# A minibinder for 2,3-bisphosphoglycerate-dependent phosphoglycerate mutase

The target is 2,3-bisphosphoglycerate-dependent phosphoglycerate mutase from Rhodobacterales.

Target sequence: MKRIVLIRHAKSSWSDPEAEDVGRPLNKRGRLAASLMGAWLDEMDLVPDAVWLSPAERTVQTWTRMRAVSGGPEGEVHKALYMADPNTMLSILRASGKAETIAIIGHQPGMSAMARKLSDGKMSTSVARALTHYPTGGVAVLEADVKKAAEIEYKSCAFTHFVIPKDLV

Starting binder: NSSNKPITDEQMAIILEDILDNPELYEFVVRHVKIGPNSPYPEYTPEEADEIAKQLPPMQRILFKKVLQYIKQKKQ

Backbone model:
Amino acid sequence: MKRIVLIRHAKSSWSDPEAEDVGRPLNKRGRLAASLMGAWLDEMDLVPDAVWLSPAERTVQTWTRMRAVSGGPEGEVHKALYMADPNTMLSILRASGKAETIAIIGHQPGMSAMARKLSDGKMSTSVARALTHYPTGGVAVLEADVKKAAEIEYKSCAFTHFVIPKDLV
Amino acid sequence: NSSNKPITDEQMAIILEDILDNPELYEFVVRHVKIGPNSPYPEYTPEEADEIAKQLPPMQRILFKKVLQYIKQKKQ
């Protein structure tokens, strides 16, 4: 069984008009939210053993703050994850080797699209509606009943958790 | 749920920075931890730490307990 954790980066700062989008850091609310997201992963026993990051500073900082609380690997930046579509994310999940719990930290609208495409369709109406929004700091967890990451397929994953920072305060 | 790995100085610096961004949580930590070279307080038992932590929202309890764990590590 493989566990998939889809994370939208925490809230970022808009305060520096000279910064390129890729370089925008987390704001204060985003930093605390990321720490609480890490606490949640630790409490739920969902700490990933493989973490894929978009090159955006806000995704890197999200994991840095989460990892300080939860532990786990440093994470690997993959250039293709910047504003990635589901097909790109699927390829990266499938390349995750022997990892049992695989996280991607990325962006909307890709996060909600990926969660929907992986789902076996058995999620509740309220969860499905929540995934449409998928706010900053949102965490979706799915399970694939496969032995190898390369076997992960669309429409086959059980949706097990969805949490947002508002639920963690 | 509970981590068996030690908390590094770098990890604690991040946690404390994020705690400082929440004044109510920061004041709570300072009141109950009394960090300092001459702190007279004994370690809390797990039961005492849990009871004190119940005054916080659930995920903030985890941050508080990480601070307690780090202090225990530093009493080498």
């Amino acid at each position: 069984m493989k566990r998939i954790v889809l994370i939208r980066h925490a809230k970022s700062s808009w305060s520096d008009p000279e910064a390129e989008d890729v370089g925008r850091p987390l704001n204060k609310r985003g930093r605390l939210a990321a720490s609480l997201m890490g606490a949640w992963l630790d409490e739920m026993d969902l700490v990933p053993d493989a973490v894929w990051l978009s090159p955006a500073e806000r995704t890197v900082q999200t994991w840095t703050r989460m990892r300080a609380v939860s532990g786990g690997p440093e994470g690997e930046v993959h250039k293709a994850l910047y504003m990635a579509d589901p097909n790109t994310m699927l390829s990266i999940l499938r390349a995750s080797g022997k990892a049992e719990t695989i996280a991607i930290i990325g962006h909307q609208p890709g996060m909600s699209a990926m969660a929907r495409k992986l789902s076996d369709g058995k999620m509740s109406t309220s969860v499905a509606r929540a995934l449409t929004h998928y706010p900053t700091g949102g965490v979706a967890v799915l399970e694939a009943d496969v032995k190898k990451a390369a076997e992960i397929e669309y429409k086959s994953c059980a949706f097990t958790h969805f949490v947002i920072p508002k639920d963690l305060v | 749920n509970s981590s068996n790995k030690p908390i590094t100085d770098e990890q604690m610096a991040i946690i404390l920075e994020d705690i400082l961004d929440n004044p109510e949580l920061y004041e709570f930590v300072v009141r109950h931890v009394k960090i300092g070279p001459n702190s007279p307080y004994p370690e809390y038992t797990p039961e005492e730490a849990d009871e004190i932590a119940k005054q916080l929202p659930p995920m903030q309890r985890i941050l508080f307990k990480k601070v307690l764990q780090y202090i225990k590590q530093k009493k080498q």

All structures and effects described here are computational predictions, untested by experiment.

## Helix 4 and the N-terminal loop

The first step is I62->F in the binder's helix 4, where isoleucine rests against target A39 and E43. The mutation is computed to be strongly unfavorable, and the start remains the running best. No reliable bound arrangement emerges; probably the ring is too bulky for a spot so close to the target's helix.

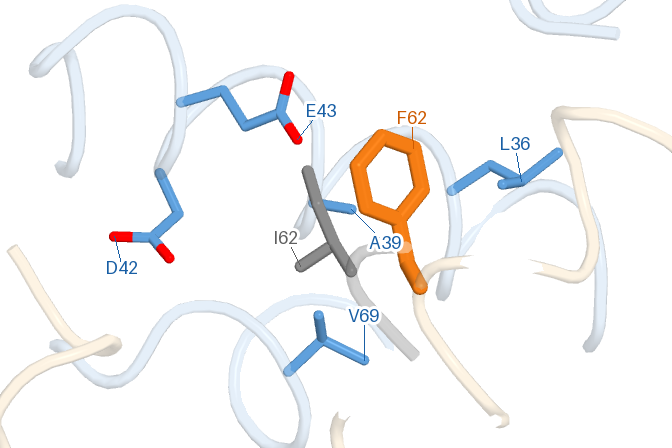
I62->F near target L36, A39, D42, E43 and V69, with the old side chain gray, the new one orange and the target's residues blue. These views use one predicted model apiece and draw its polar contacts as dashes; a bond that most other predictions lack is treated as absent in the text.

Step 2 pairs Q60->V with L63->K, both in helix 4. Q60 only grazes target L36, while L63 lies against target S35, L36 and V69. The pair is predicted to bind far more weakly and is dropped. The binder's placement becomes uncertain. Burying lysine's charge in a mostly nonpolar patch is a plausible cause, though the valine may contribute.

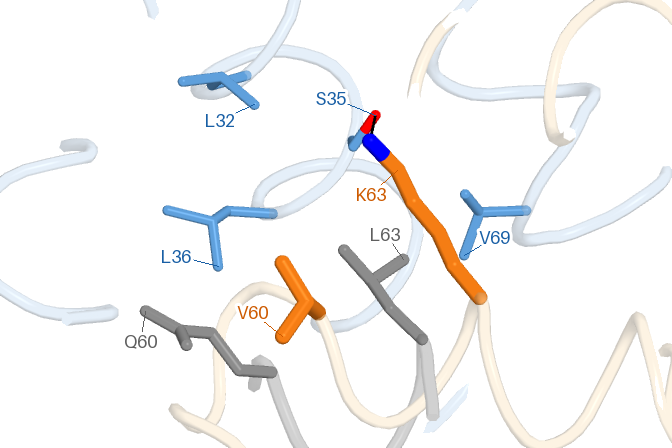
L63->K and Q60->V, with target L32, S35, L36 and V69.

Step 3 combines N1->Q, I14->A and M59->S. Terminal N1 brushes target D42 and D45, I14 in helix 1 meets target R65 and A68, and M59 in helix 4 reaches across target L36, A39, W40, E43 and L168. The predicted effect is strongly negative, so none is kept. The model finds no convincing complex, perhaps because both helices give up hydrophobic surface at once.

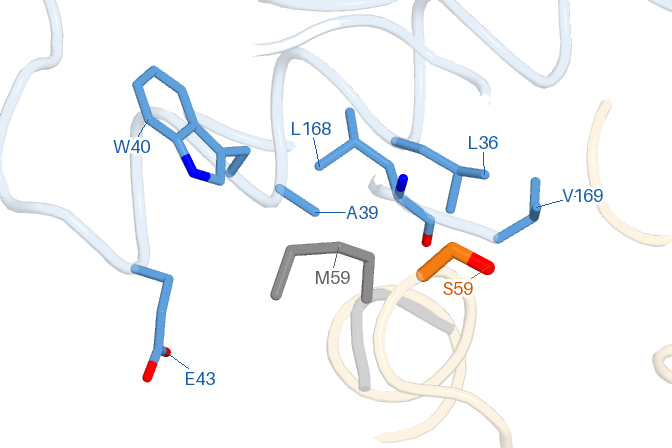
M59->S laid onto the earlier design's pose, with target L36, A39, W40, E43, L168 and V169.

Step 4 makes S3->N in the N-terminal loop, where serine has no lasting contact with the target. Predicted binding is essentially unchanged, and S3 stays. Asparagine finds no partner either, which would explain the indifference.

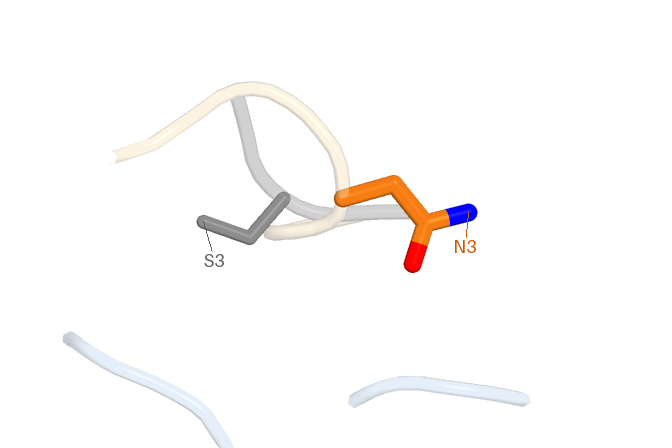
S3->N, with no target residue close enough to draw.

Next door, S2 only skims target D42, and step 5 tries S2->Y. The computed effect is neutral, and the mutation is not adopted. The ring settles against target G71, G72 and P73, but this loop contact apparently brings no net benefit.

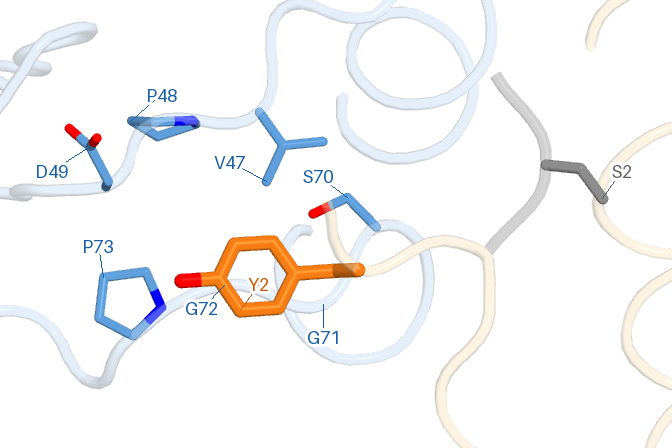
S2->Y, with the old binder laid onto the new pose, near target V47, P48, D49 and S70 through P73.

Step 6 makes M59->N alone, replacing the side chain that spans the target's patch around W40 and L168. This variant is predicted to bind much worse and is set aside. It has no dependable docked position. A short polar amide probably cannot cover the hydrophobic surface that flexible methionine does, an explanation that also fits the serine in step 3.

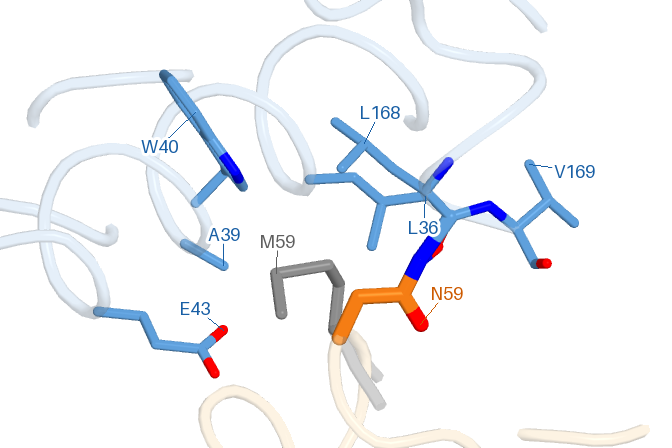
M59->N, with target L36, A39, W40, E43, L168 and V169.

## Helix 1 and the edges of the interface

Step 7 brings together N1->D, E17->Y and D18->E. N1 lightly contacts target D42 and D45. In helix 1, E17 and D18 both form salt bridges with target R65, and D18 also lies against target R31 and S35, hydrogen-bonding to the serine. The combination is computed to be highly unfavorable, leaving the start as the running best. No clear binding mode survives. Removing one carboxylate and lengthening the other may disrupt the pairing with R65, though no mutation is isolated.

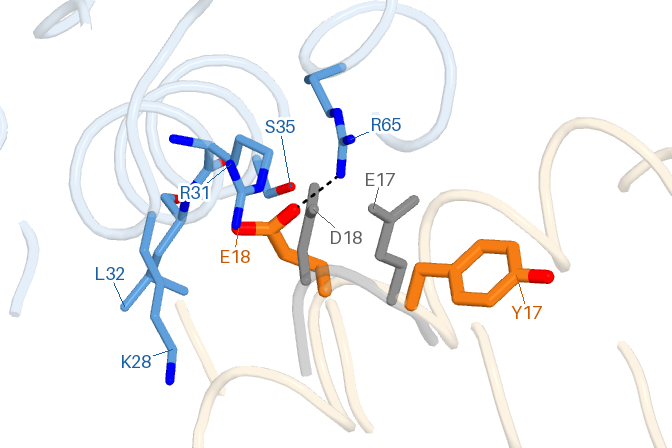
D18->E and E17->Y, with target K28, R31, L32, S35 and R65.

Step 8 makes Y26->F in helix 2, which has no persistent target contact there, and Q60->P, where glutamine grazes target L36. The predicted effect is positive, and this becomes the running best. F26 stays out of the interface, while P60 sits more fully against L36. Proline may add nonpolar contact and steady the start of helix 4, but an indirect contribution from F26 is also possible.

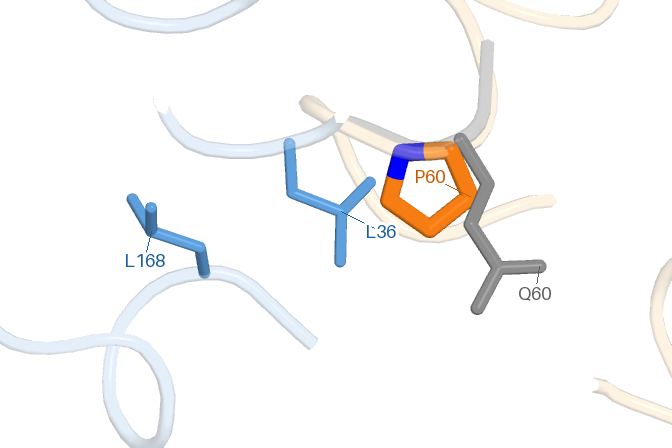
Q60->P, with target L36 and L168.

Step 9 is D21->S in helix 1, where aspartate touches target K28 and forms a salt bridge with target R31. The variant is predicted to bind more tightly and takes over as the running best. Serine keeps the K28 contact and gives up the bridge, but binder E17 now pairs with R31, and binder D18 gains contact with target L32. Thinning out the cluster of acids may let the remaining ones sit better.

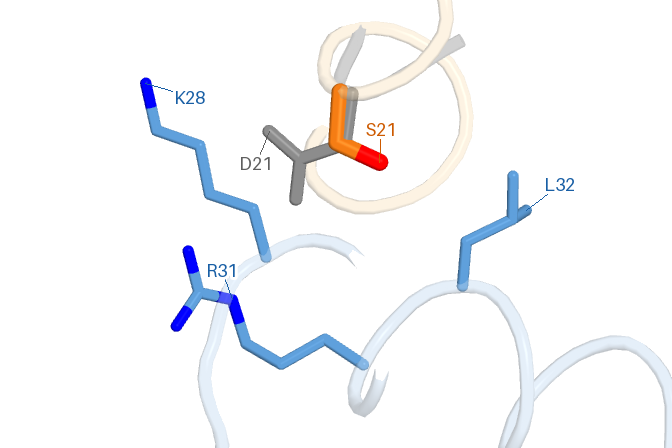
D21->S, with target K28, R31 and L32.

Step 10 tries N1->Y and Q11->Y. N1 is marginally in touch with target D42 and D45, and Q11 in helix 1 leans on target A68. Together they are predicted to bind much more weakly, and neither is retained. Y1 has no stable partner, while Y11 keeps A68 and reaches target R67 with a hydrogen bond. However, binder S2 loses the hydrogen bonds it makes in the running best to target D42 and the V69 backbone. That loss may outweigh the new bond.

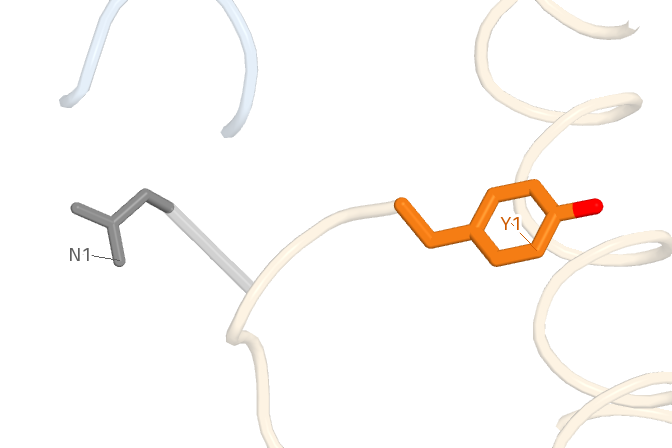
N1->Y, with the old binder laid onto the new pose and no target residue close enough to draw.

Step 11 combines S21->D and P60->L, at residues touching target K28 and L36, respectively. The predicted effect is large and negative, so S21 and P60 stay. D21 regains its bridge to target R31 and L60 still meets L36, but binder I15 loses target V69, and binder D18 packs less against R31 and S35. Helix 1 seems to shift. Step 9 already argues against aspartate here, and the steeper decline suggests that leucine adds to the cost.

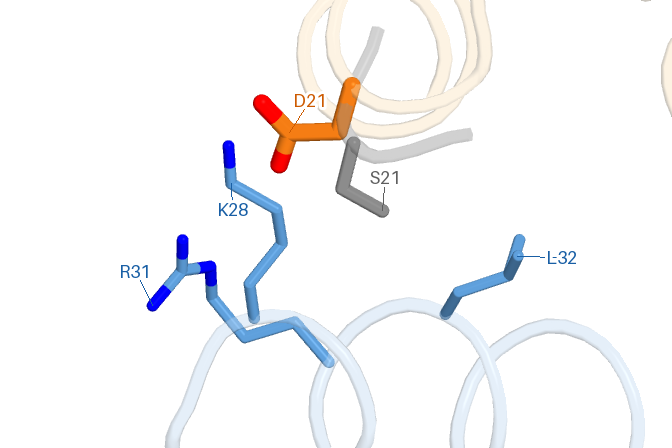
S21->D, with target K28, R31 and L32.

## The N-terminal loop and the flanks of helix 1

Step 12 makes S2->F, removing the serine that now hydrogen-bonds to target D42 and the V69 backbone. This is computed to be unfavorable and is not carried forward. The ring lies against target S70 and G71, and those hydrogen bonds are gone. Tyrosine may have been tolerated in step 5 because S2 had little contact to lose in that design.

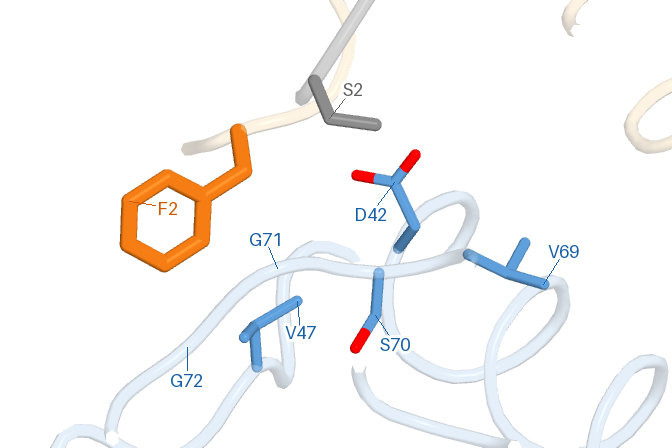
S2->F, with target D42, V47 and V69 through G72.

Step 13 is Q11->D, at the position resting on target A68. The variant is predicted to bind about as well as the running best, which is unchanged. D11 keeps the A68 contact, and binder D18 gains packing against target R65. A small polar side chain seems sufficient here.

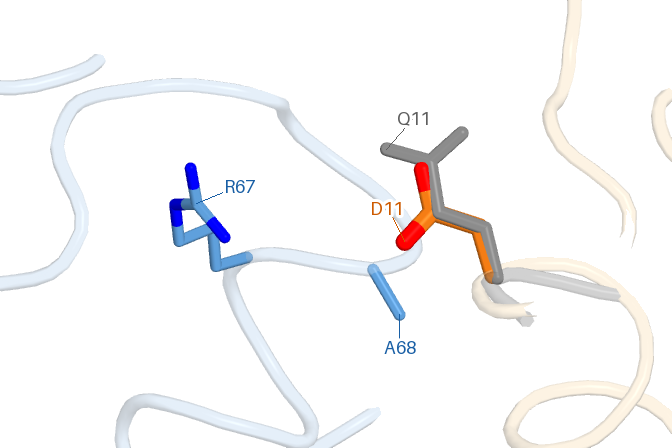
Q11->D, with target R67 and A68.

Step 14 makes L20->K, at a helix 1 position with no regular target contact. The predicted effect is negligible, and L20 stays. Lysine does not engage the target either, so its charge is presumably left in solvent.

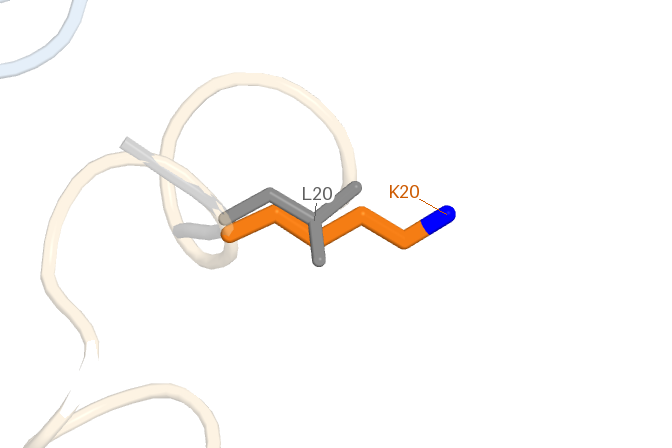
L20->K, with no target residue close enough to draw.

## Helices 1 and 4 together

Step 15 combines I15->R, E17->R and L63->F. I15 contacts target A68 and V69, E17 bridges to target R31 and R65, and L63 covers target S35, L36 and V69. The result is predicted to bind far worse and is discarded. The model cannot place it reliably. R17 would face like charges and R15 would bring charge onto a nonpolar surface, though the blame cannot be divided among the three mutations.

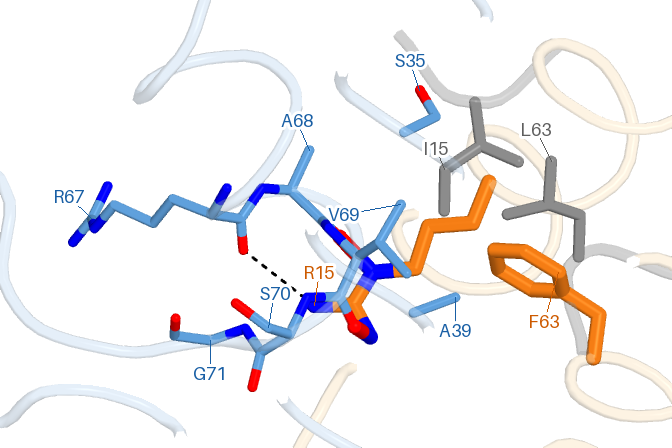
L63->F and I15->R, with target S35, A39 and R67 through G71.

Step 16 joins Q11->D, L20->K and P60->Q. Q11 touches target A68, L20 has no target partner, and P60 sits against target L36. The set is computed to be favorable and becomes the running best. D11 still meets A68, K20 remains free, and Q60 again only grazes L36, so the contacts do not explain the gain. The first two mutations were neutral individually, leaving either the return to glutamine or the combination as the likely cause. Proline at 60 is evidently dispensable.

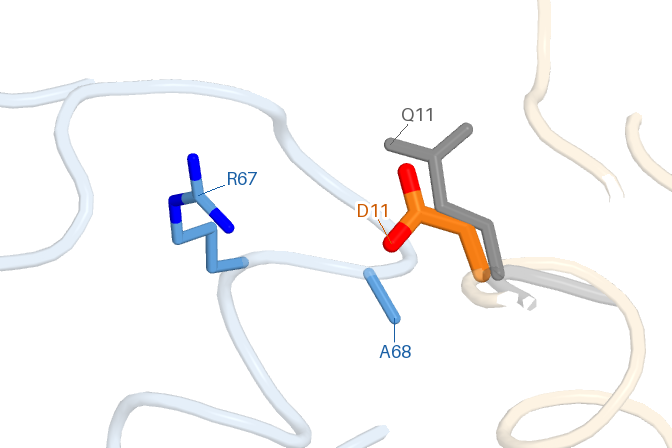
Q11->D, with target R67 and A68.

Step 17 makes L63->F alone, replacing the leucine against target S35, L36 and V69. The predicted effect is negative, and leucine is retained. F63 keeps S35 and V69 but loses L36. Binder I62 gains target D42 and V69, while binder I15 loses V69 and binder D18 loses packing against target R31 and S35. The larger ring probably nudges both helices out of position.

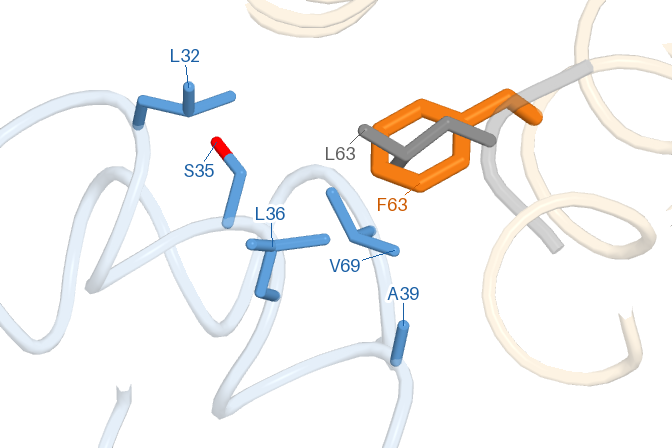
L63->F, with target L32, S35, L36, A39 and V69.

## The complex as a whole

The best design overall comes from step 16 and carries Q11->D, L20->K, D21->S and Y26->F. It is predicted to bind much better than the start, with a confidently modelled interface.

Final binder: NSSNKPITDEDMAIILEDIKSNPELFEFVVRHVKIGPNSPYPEYTPEEADEIAKQLPPMQRILFKKVLQYIKQKKQ

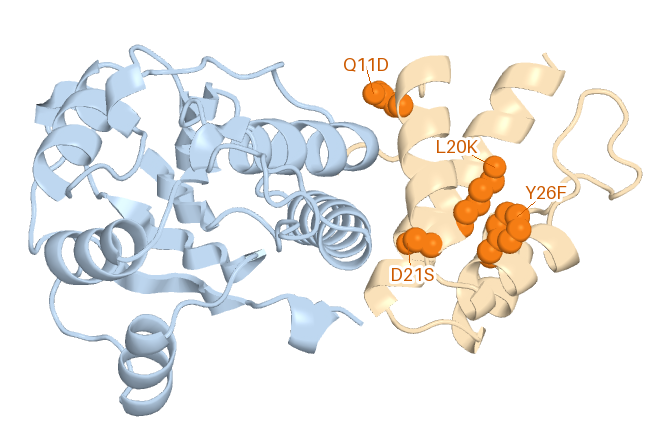
The final complex, with the target pale blue, the binder pale orange and side chains that differ from the start as orange spheres.

The predictions favor a nonpolar, non-aromatic core on the binder's helix 4: long, flexible M59 over target W40 and L168, I62 against target A39, and L63 against target L36 and V69. Beside them, binder K66 pairs with target D42 and hydrogen-bonds to the V69 backbone, although it is never varied.

On helix 1, the models keep I14 and I15 against target A68 and its neighbors, and acidic E17 and D18 facing target R65, with D18 also hydrogen-bonding to target S35. These four change only in combinations, so their individual importance is inferred. At the edges, the predictions prefer serine to aspartate at binder position 21 and a serine at position 2 that can hydrogen-bond to target D42, while positions 3 and 20 tolerate the mutations tried.

They disfavor short polar side chains at 59, phenylalanine at 62 or 63, and probably positive charge at 15, 17 or 63. An added salt bridge or hydrogen bond is no guarantee of better predicted binding when neighboring contacts are lost along with it.